# Side-chain swaps in a minibinder against a GNAT family protein

The binder covers a largely helical surface of a GNAT family protein, made up of the C-terminal helix, a neighbouring helix and nearby loops. Small, nonpolar alanines lie here beside charged arginines and glutamates. The starting design, an 84-residue minibinder, meets this surface with its first two helices and the loop between them. All structures and outcomes described here are computed, and none is measured.

Target sequence: MPAKTPSPITLTGRHIRLEPLTMAHLPDLFVAGGGDEEIWRWQGGPTPTRQEDLGVTLREVLDEAERGATVPFAVILLTTGRAIGWSTYLDIEVDDERLEIGWTWYGREHWRTAVNSEAKLLLLTHAFEELGMGRVQLKTDHRNERSQTAIARLGARREGVLRRHRRRHDGTWRDTVYFSLLAEEWPAAKERLHTALAAVAQP

Starting binder sequence: SGKEQAKLFEKVLAFLKEEVAEIIENGGAKDQPGFYSAEDVLFLAESFLKNVENSNADYPKEMPKEKIISQTKELIAILEELLK

The predicted pose of the binder on its target:
Amino acid sequence: MPAKTPSPITLTGRHIRLEPLTMAHLPDLFVAGGGDEEIWRWQGGPTPTRQEDLGVTLREVLDEAERGATVPFAVILLTTGRAIGWSTYLDIEVDDERLEIGWTWYGREHWRTAVNSEAKLLLLTHAFEELGMGRVQLKTDHRNERSQTAIARLGARREGVLRRHRRRHDGTWRDTVYFSLLAEEWPAAKERLHTALAAVAQP
Amino acid sequence: SGKEQAKLFEKVLAFLKEEVAEIIENGGAKDQPGFYSAEDVLFLAESFLKNVENSNADYPKEMPKEKIISQTKELIAILEELLK
Repeated sequence: MPAKTPSPITLTGRHIRLEPLTMAHLPDLFVAGGGDEEIWRWQGGPTPTRQEDLGVTLREVLDEAERGATVPFAVILLTTGRAIGWSTYLDIEVDDERLEIGWTWYGREHWRTAVNSEAKLLLLTHAFEELGMGRVQLKTDHRNERSQTAIARLGARREGVLRRHRRRHDGTWRDTVYFSLLAEEWPAAKERLHTALAAVAQP
Repeated sequence: SGKEQAKLFEKVLAFLKEEVAEIIENGGAKDQPGFYSAEDVLFLAESFLKNVENSNADYPKEMPKEKIISQTKELIAILEELLK
């Protein structure tokens, strides 16, 4: 069963919905993450302090998606209907049956909630079970302990570190830690993710 | 259904117990697949306690609501001690 190219679709959970990212999400996204240096510390760009600053970044994300390189999703909190962040399929290699989940952020009030766990559940379920991927990779800055911990919780295996991989926007150098999750590992990882998500208080 | 919810709660409790035991026995390894830190498990246990307390699930006789609450509180106490 060959893997399928991901396309902009809507994936709906119990706490969030992932929908195709557009410029219409910009006002909500600025409310969720504008001016918060903790959210943007590990991202490739500066902290947006005005809505139009985030608009430039969002346009760049959408331009890459238009070129077919990525599939970005707005993260919509179901209780409010507001966009609270985004997450992306990238490094898409259909012939090799692999992709990456990354370029992810949420408003800080949504950290340590069901949001990240359910976003990963929706994206991984779609990637493995609908798209037929054999491998999903995730990566993060070696200094970003929070992200490394979150990735490991998914059941992903640490594969290594790319030394002096990228320049951070503050001028320092990033080593990048790579993780992977394989299709044969997904059923067990899915069960653990479901169980952990079920611990979170229901609306 | 209320019975399905109670069954799910038992599964969550078993999961939390396994994670606490793993932390105690192996100290938690950040690079291991499926790793949950003591801080992560404490957060999950506290959220779960609230979830159970607010629930009208249809609990079986051998695992009533109060037993689940009591055992979850025991796990929380263990985790708080580990994090000192």

At the outset, binder L8, V12, F15, L44 and F48 cover T195, A196, A198 and A199 on the target's C-terminal helix. Salt bridges join binder K11 to target E191, E19 to R192, K30 to E145, and D40 to R112 and R153. Throughout, residues numbered above 100 belong to the target and the rest to the binder. Each round modifies the running best and is compared with it.

## Round 1

Swapping G to M at position 34 and D to G at position 40 makes predicted binding weaker. In the binder's second helix, G34 uses its backbone to hydrogen bond with target A152 and R192, while D40 pairs with R112 and R153. Neither replacement keeps a steady contact, and binder D31 and Y36 lose their packing against R158 and A196, respectively. Removing an acid beside arginines and adding bulk at a close backbone approach could both be costly. The starting design remains the running best.

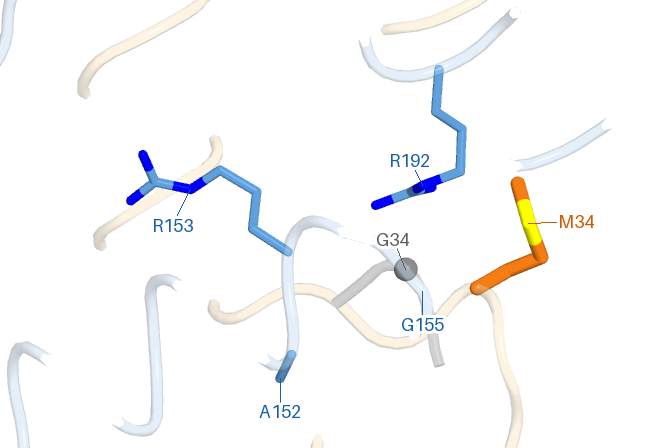
G to M at position 34 near target A152, R153, G155 and R192, with the old side chain gray, the new one orange and target residues blue. The close-ups each come from a single predicted structure, whose polar contacts are dashed; the discussion ignores those that don't recur across predictions.

## Round 2

The combination of F to Y at position 15, Q to V at position 32 and P to V at position 33 is strongly disfavored by the calculation. Beforehand, F15 in the first helix rests on target T195 and A196, Q32 grazes A152, and P33 lies against G155 and R157. The variant cannot be placed reliably, so its contacts are unknown. An added hydroxyl may suit the F15 site poorly, and branched valines may unsettle the start of the second helix. The swaps are dropped.

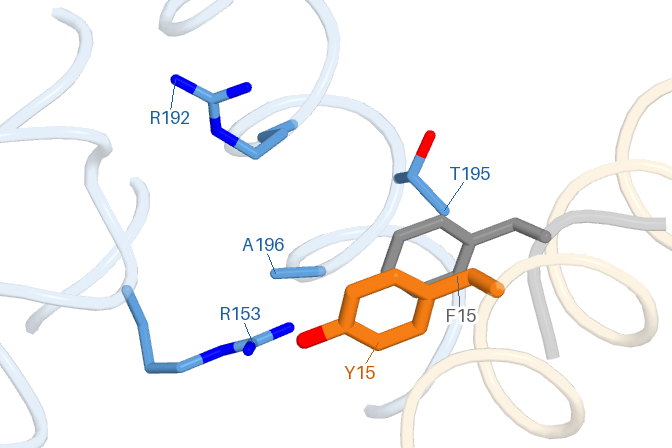
F to Y at position 15, with target R153, R192, T195 and A196.

## Round 3

With K to R at position 11, P to M at position 33 and N to D at position 56, the design scores far below the running best. K11 originally forms a salt bridge with target E191, P33 meets G155 and R157, and the loop residue N56 has no lasting target contact. Arginine preserves the positive charge, yet no dependable arrangement of the complex emerges. The loss cannot be assigned to any one swap, and the variant is set aside.

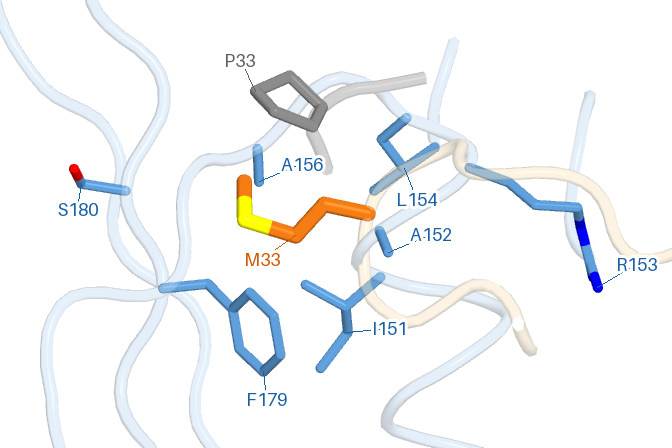
P to M at position 33, with the variant laid onto the earlier design's pose near target A152, R153, A156 and F179.

## Round 4

Changing K to R at positions 11 and 30, together with P to T at position 33, makes the modelled interaction much weaker. The lysines pair with target E191 and E145 in the running best, whereas the variant's position on the target is uncertain. Since both charges are retained, the cause may be arginine's different shape or the loss of proline's rigidity near the start of the helix. The starting design stays.

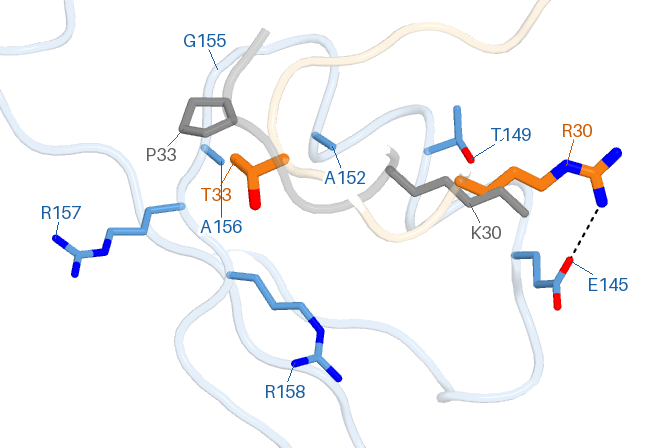
P to T at position 33 and K to R at position 30, with target E145, G155, R157 and R158.

## Round 5

A single swap, K to A at position 30, is disfavored by the calculation. Alanine cannot maintain this loop residue's salt bridge to target E145. The binder adopts a different pose, in which A30 lies against R112. This suggests that the charge pair helps orient the starting design, and K30 is retained.

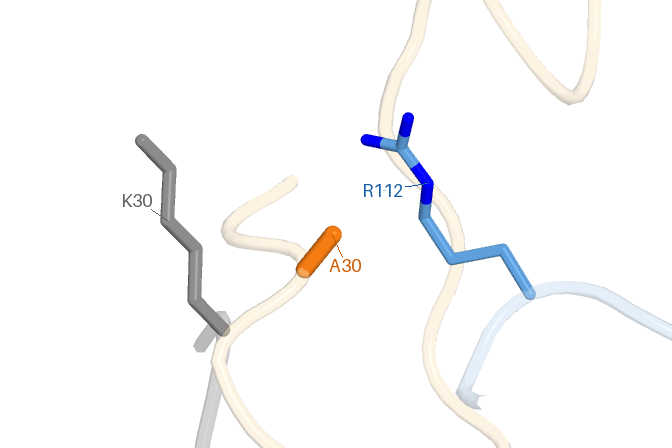
K to A at position 30 beside target R112, with the old binder laid onto the new pose.

## Round 6

After the swap of F to M at position 43, predicted binding is much weaker. F43 projects from the second helix onto target R112, and with methionine there the binder finds no well-defined placement. A flat aromatic ring offers arginine a broad, rigid face that a flexible methionine probably cannot reproduce. Because the swap is made alone, it points directly to the value of F43, which stays.

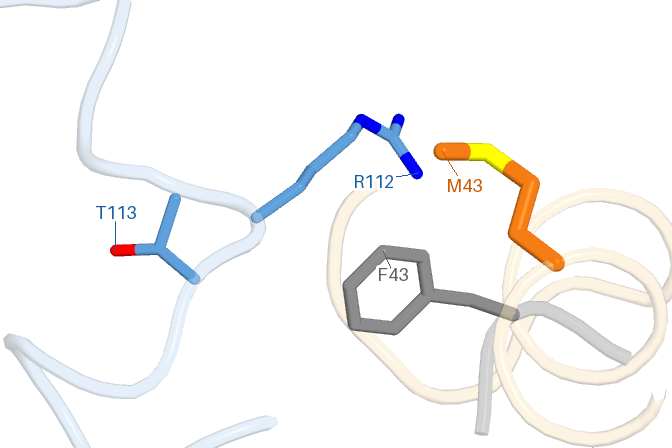
F to M at position 43, with target R112 and T113.

## Round 7

With E to K at position 25 and N to Q at position 51, the modelled interface improves. N51 hydrogen bonds to the backbone of target A198 and leans on Q202. The longer Q51 bonds to the backbones of both A198 and A199 and rests against A201, while binder F43 gains contact with T113.

Glutamine's extra reach plausibly suits the end of the target helix, where backbone carbonyls lack their usual helical partners. Position 25 has no steady target contact in either form, although its charge reversal could still contribute. Both swaps enter the running best.

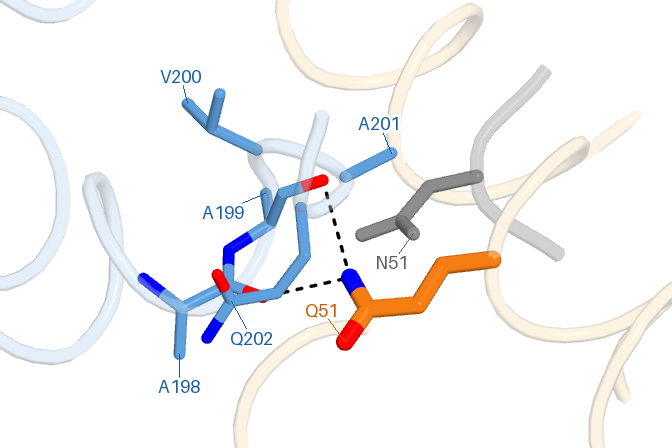
N to Q at position 51, with target A198 through Q202.

## Round 8

The swap of Q to L at position 51 scores far below the running best. Leucine's side chain cannot make the hydrogen bonds that glutamine offers the backbone of target A198 and A199, and the variant has no trustworthy docked structure. Despite the nonpolar side chains of this target segment, the position appears to need a polar group for the backbone. Q51 is kept.

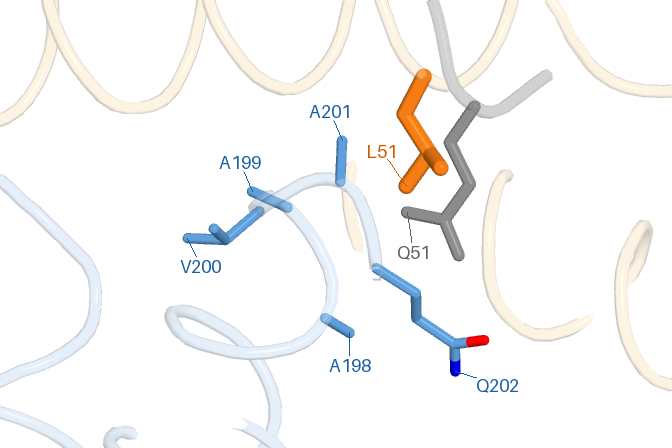
Q to L at position 51, with target A198 through Q202.

## Round 9

Swapping P to I at position 33 and Y to L at position 36 makes the modelled interface deteriorate sharply. P33 only skims target A152 and the stretch from G155 to R157, and I33 is similarly marginal against T149 and A152. L36 keeps tyrosine's contact with R153 but no longer reaches A196, and binder Q51 loses its packing on A201. The aromatic ring may span the two target helices better than leucine, though the swaps are not separated. Neither is carried forward.

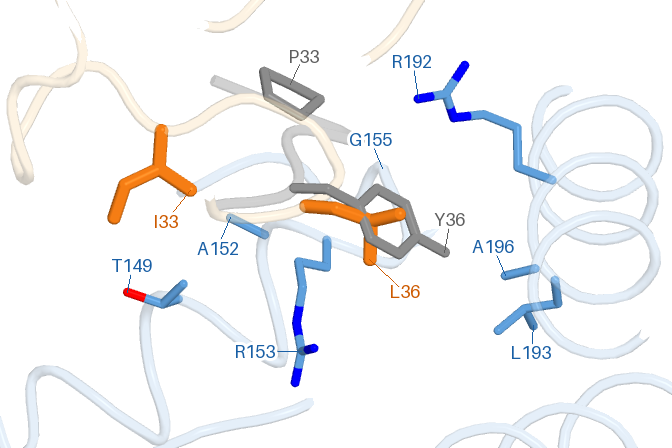
Y to L at position 36 and P to I at position 33, with target T149, A152, R153 and A196.

## Round 10

The swap of S to A at position 37 is strongly favored by the calculation. Serine has no persistent target contact, and alanine only brushes T149 and R153, but the whole binder shifts. Y36 leaves target R153 and A196 and gains E145 and R146. E19 acquires a salt bridge with R153, while D40 stops packing against that arginine but keeps its charge pairing.

Alanine's own contacts seem too slight to explain so large a gain. It may stabilize the second helix, or allow a closer fit by removing a hydroxyl that is costly to bury. This variant becomes the running best.

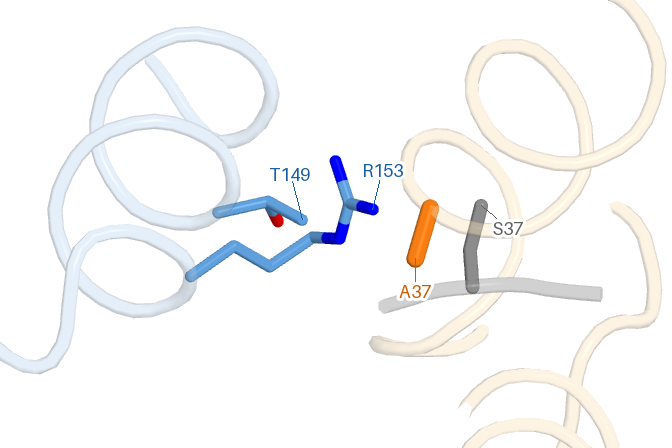
S to A at position 37, with target T149 and R153.

## Round 11

With S to M at position 47 and F to I at position 48, predicted binding is far weaker. In the running best, S47 hydrogen bonds to the backbone of target A199 and A201, and F48 both covers A199 and shares a backbone hydrogen bond with it. No reliable pose is found for the variant. Methionine lacks the hydroxyl and isoleucine replaces a flat ring with a branched chain, so either could disrupt this close fit. Both swaps are discarded.

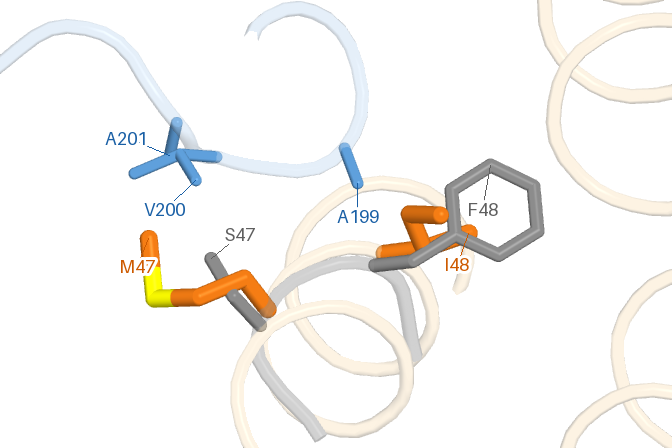
S to M at position 47 and F to I at position 48, with the variant laid onto the earlier design's pose beside target A199, V200 and A201.

## Round 12

Together, P to K at position 33, Y to K at position 36 and Q to N at position 51 make the modelled interaction much weaker. Before the swaps, P33 lightly meets target T149, Y36 lies across E145, R146 and T149, and Q51 bonds to the backbone of A198 and A199. Afterwards the binding geometry is unresolved. The lysines might pair with E145, but they also bring positive charge near R146, and the ring at 36 and the longer amide at 51 are both lost. The running best is unchanged.

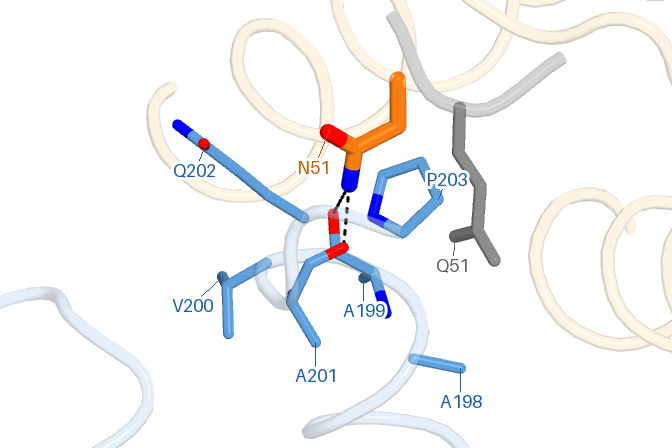
Q to N at position 51, with target A198 through P203.

## Round 13

A variant carrying K to R at position 11, D to A at position 40 and L to I at position 44 scores far below the running best. R11 preserves the salt bridge to target E191. A40 gives up the bridge to R153, and I44 touches A196 but misses A199, which leucine also covers. Binder S47 loses its hydrogen bonds to the target backbone, and V12 trades A198 for T195.

New packing of binder Q32 on E145 and S47 on V200 does not compensate. The missing charge pair and the altered fit around A199 are both plausible causes, and the swaps are not kept.

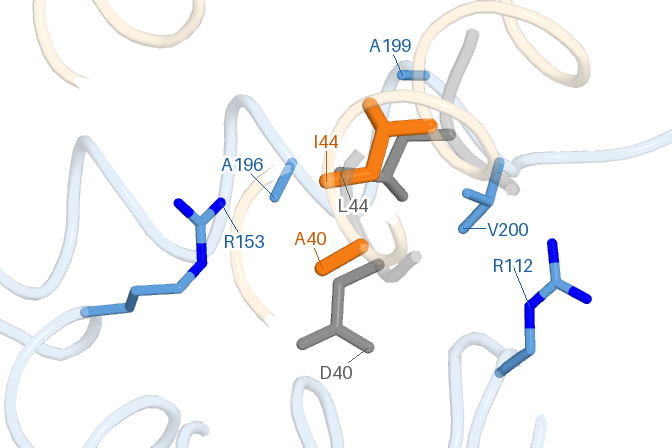
L to I at position 44 and D to A at position 40, with target R112, R153, A196, A199 and V200.

## Round 14

With P to M at position 33, F to R at position 35 and Y to F at position 36, predicted binding is stronger. Where proline hardly reaches target T149, M33 extends across E145, Q148 and T149. F36 retains tyrosine's contacts with E145, R146 and T149, and binder Q32 gains packing on E145. Position 35 makes no steady target contact before or after.

Methionine's wider coverage is a likely contributor, although it is not isolated. The same swap is part of the strongly disfavored variant in round 3, so its value may depend on the accompanying swaps or on the pose reached in round 10. All three swaps join the running best.

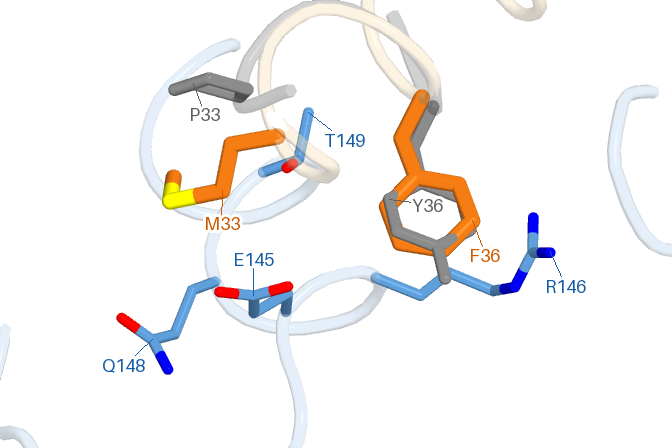
Y to F at position 36 and P to M at position 33, with target E145, R146, Q148 and T149.

## Round 15

The set of K to A at position 11, F to K at position 15 and D to G at position 40 is heavily disfavored by the calculation. It removes the side chains that pair with target E191 and R153, and puts a charge where a ring covers T195 and A196. Glycine may also loosen the second helix. The variant cannot be positioned with confidence, so the share of each swap is unknown, and none is adopted.

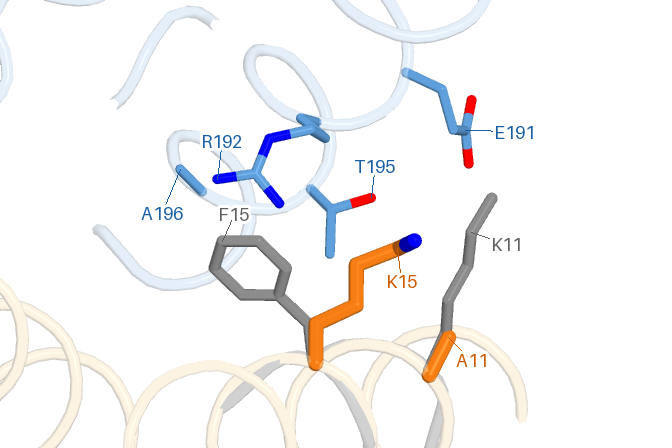
F to K at position 15 and K to A at position 11, with the variant laid onto the earlier design's pose near target E191, R192, T195 and A196.

## Round 16

On swapping Q to K at position 32, F to Y at position 36 and L to D at position 44, the modelled interface deteriorates. K32 and Y36 keep their predecessors' packing partners, and K32 forms no salt bridge with target E145. D44 gains a bridge to R153 but abandons leucine's contacts with A196 and A199, while binder F43 loses T113. The new charge pair probably fails to repay the lost nonpolar packing, especially as E19 and D40 already engage R153. The running best stands.

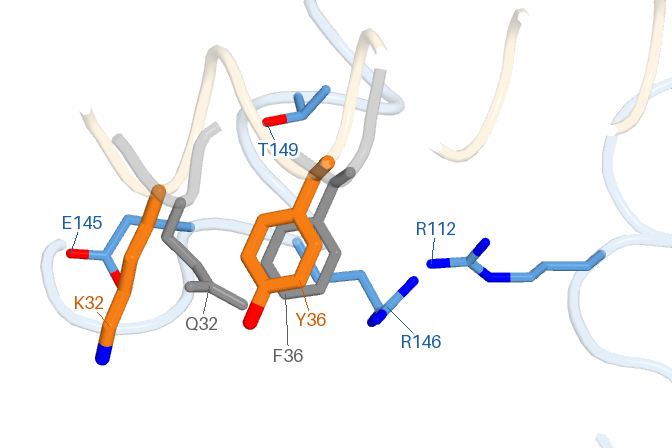
F to Y at position 36 and Q to K at position 32, with target R112, E145, R146 and T149.

## The final design

The best design overall comes from round 14. It carries K25, M33, R35, F36, A37 and Q51, scores far above the starting design and has a confidently predicted interface.

Final binder sequence: SGKEQAKLFEKVLAFLKEEVAEIIKNGGAKDQMGRFAAEDVLFLAESFLKQVENSNADYPKEMPKEKIISQTKELIAILEELLK

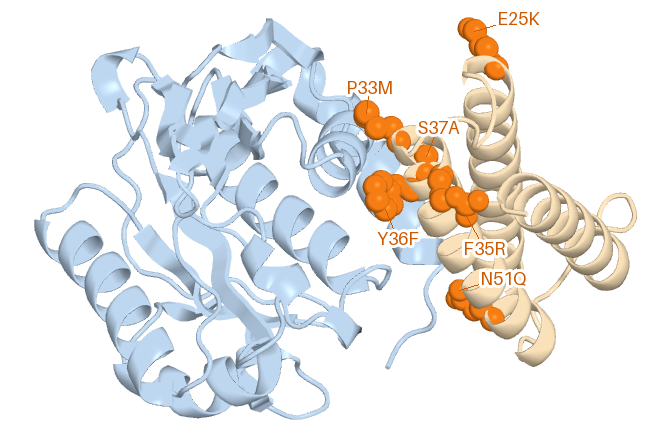
The whole final complex, with the target pale blue, the binder pale orange and side chains that differ from the start shown as orange spheres.

## What this target wants from a binder

The predictions favor nonpolar cover for the target's C-terminal helix, supplied by binder L8, V12, F15, L44 and F48, with S47 and Q51 hydrogen bonding to the backbone at its end. On the neighbouring helix they favor a small alanine at 37 and, as part of a combination, methionine at 33 and an aromatic ring at 36. F43 provides another ring against target R112, T113 and V200. Complementary charges complete the interface, pairing binder K11 with target E191, E19 with R153 and R192, E39 with R112, and D40 with R153.

Single swaps argue against methionine at 43, leucine at 51, serine at 37 and, in the starting pose, alanine at 30. Combined swaps suggest, less directly, avoiding the loss of the acid at 40, the hydroxyl at 47 or the rings at 15, 36 and 48, and avoiding a trade of leucine's packing at 44 for another salt bridge.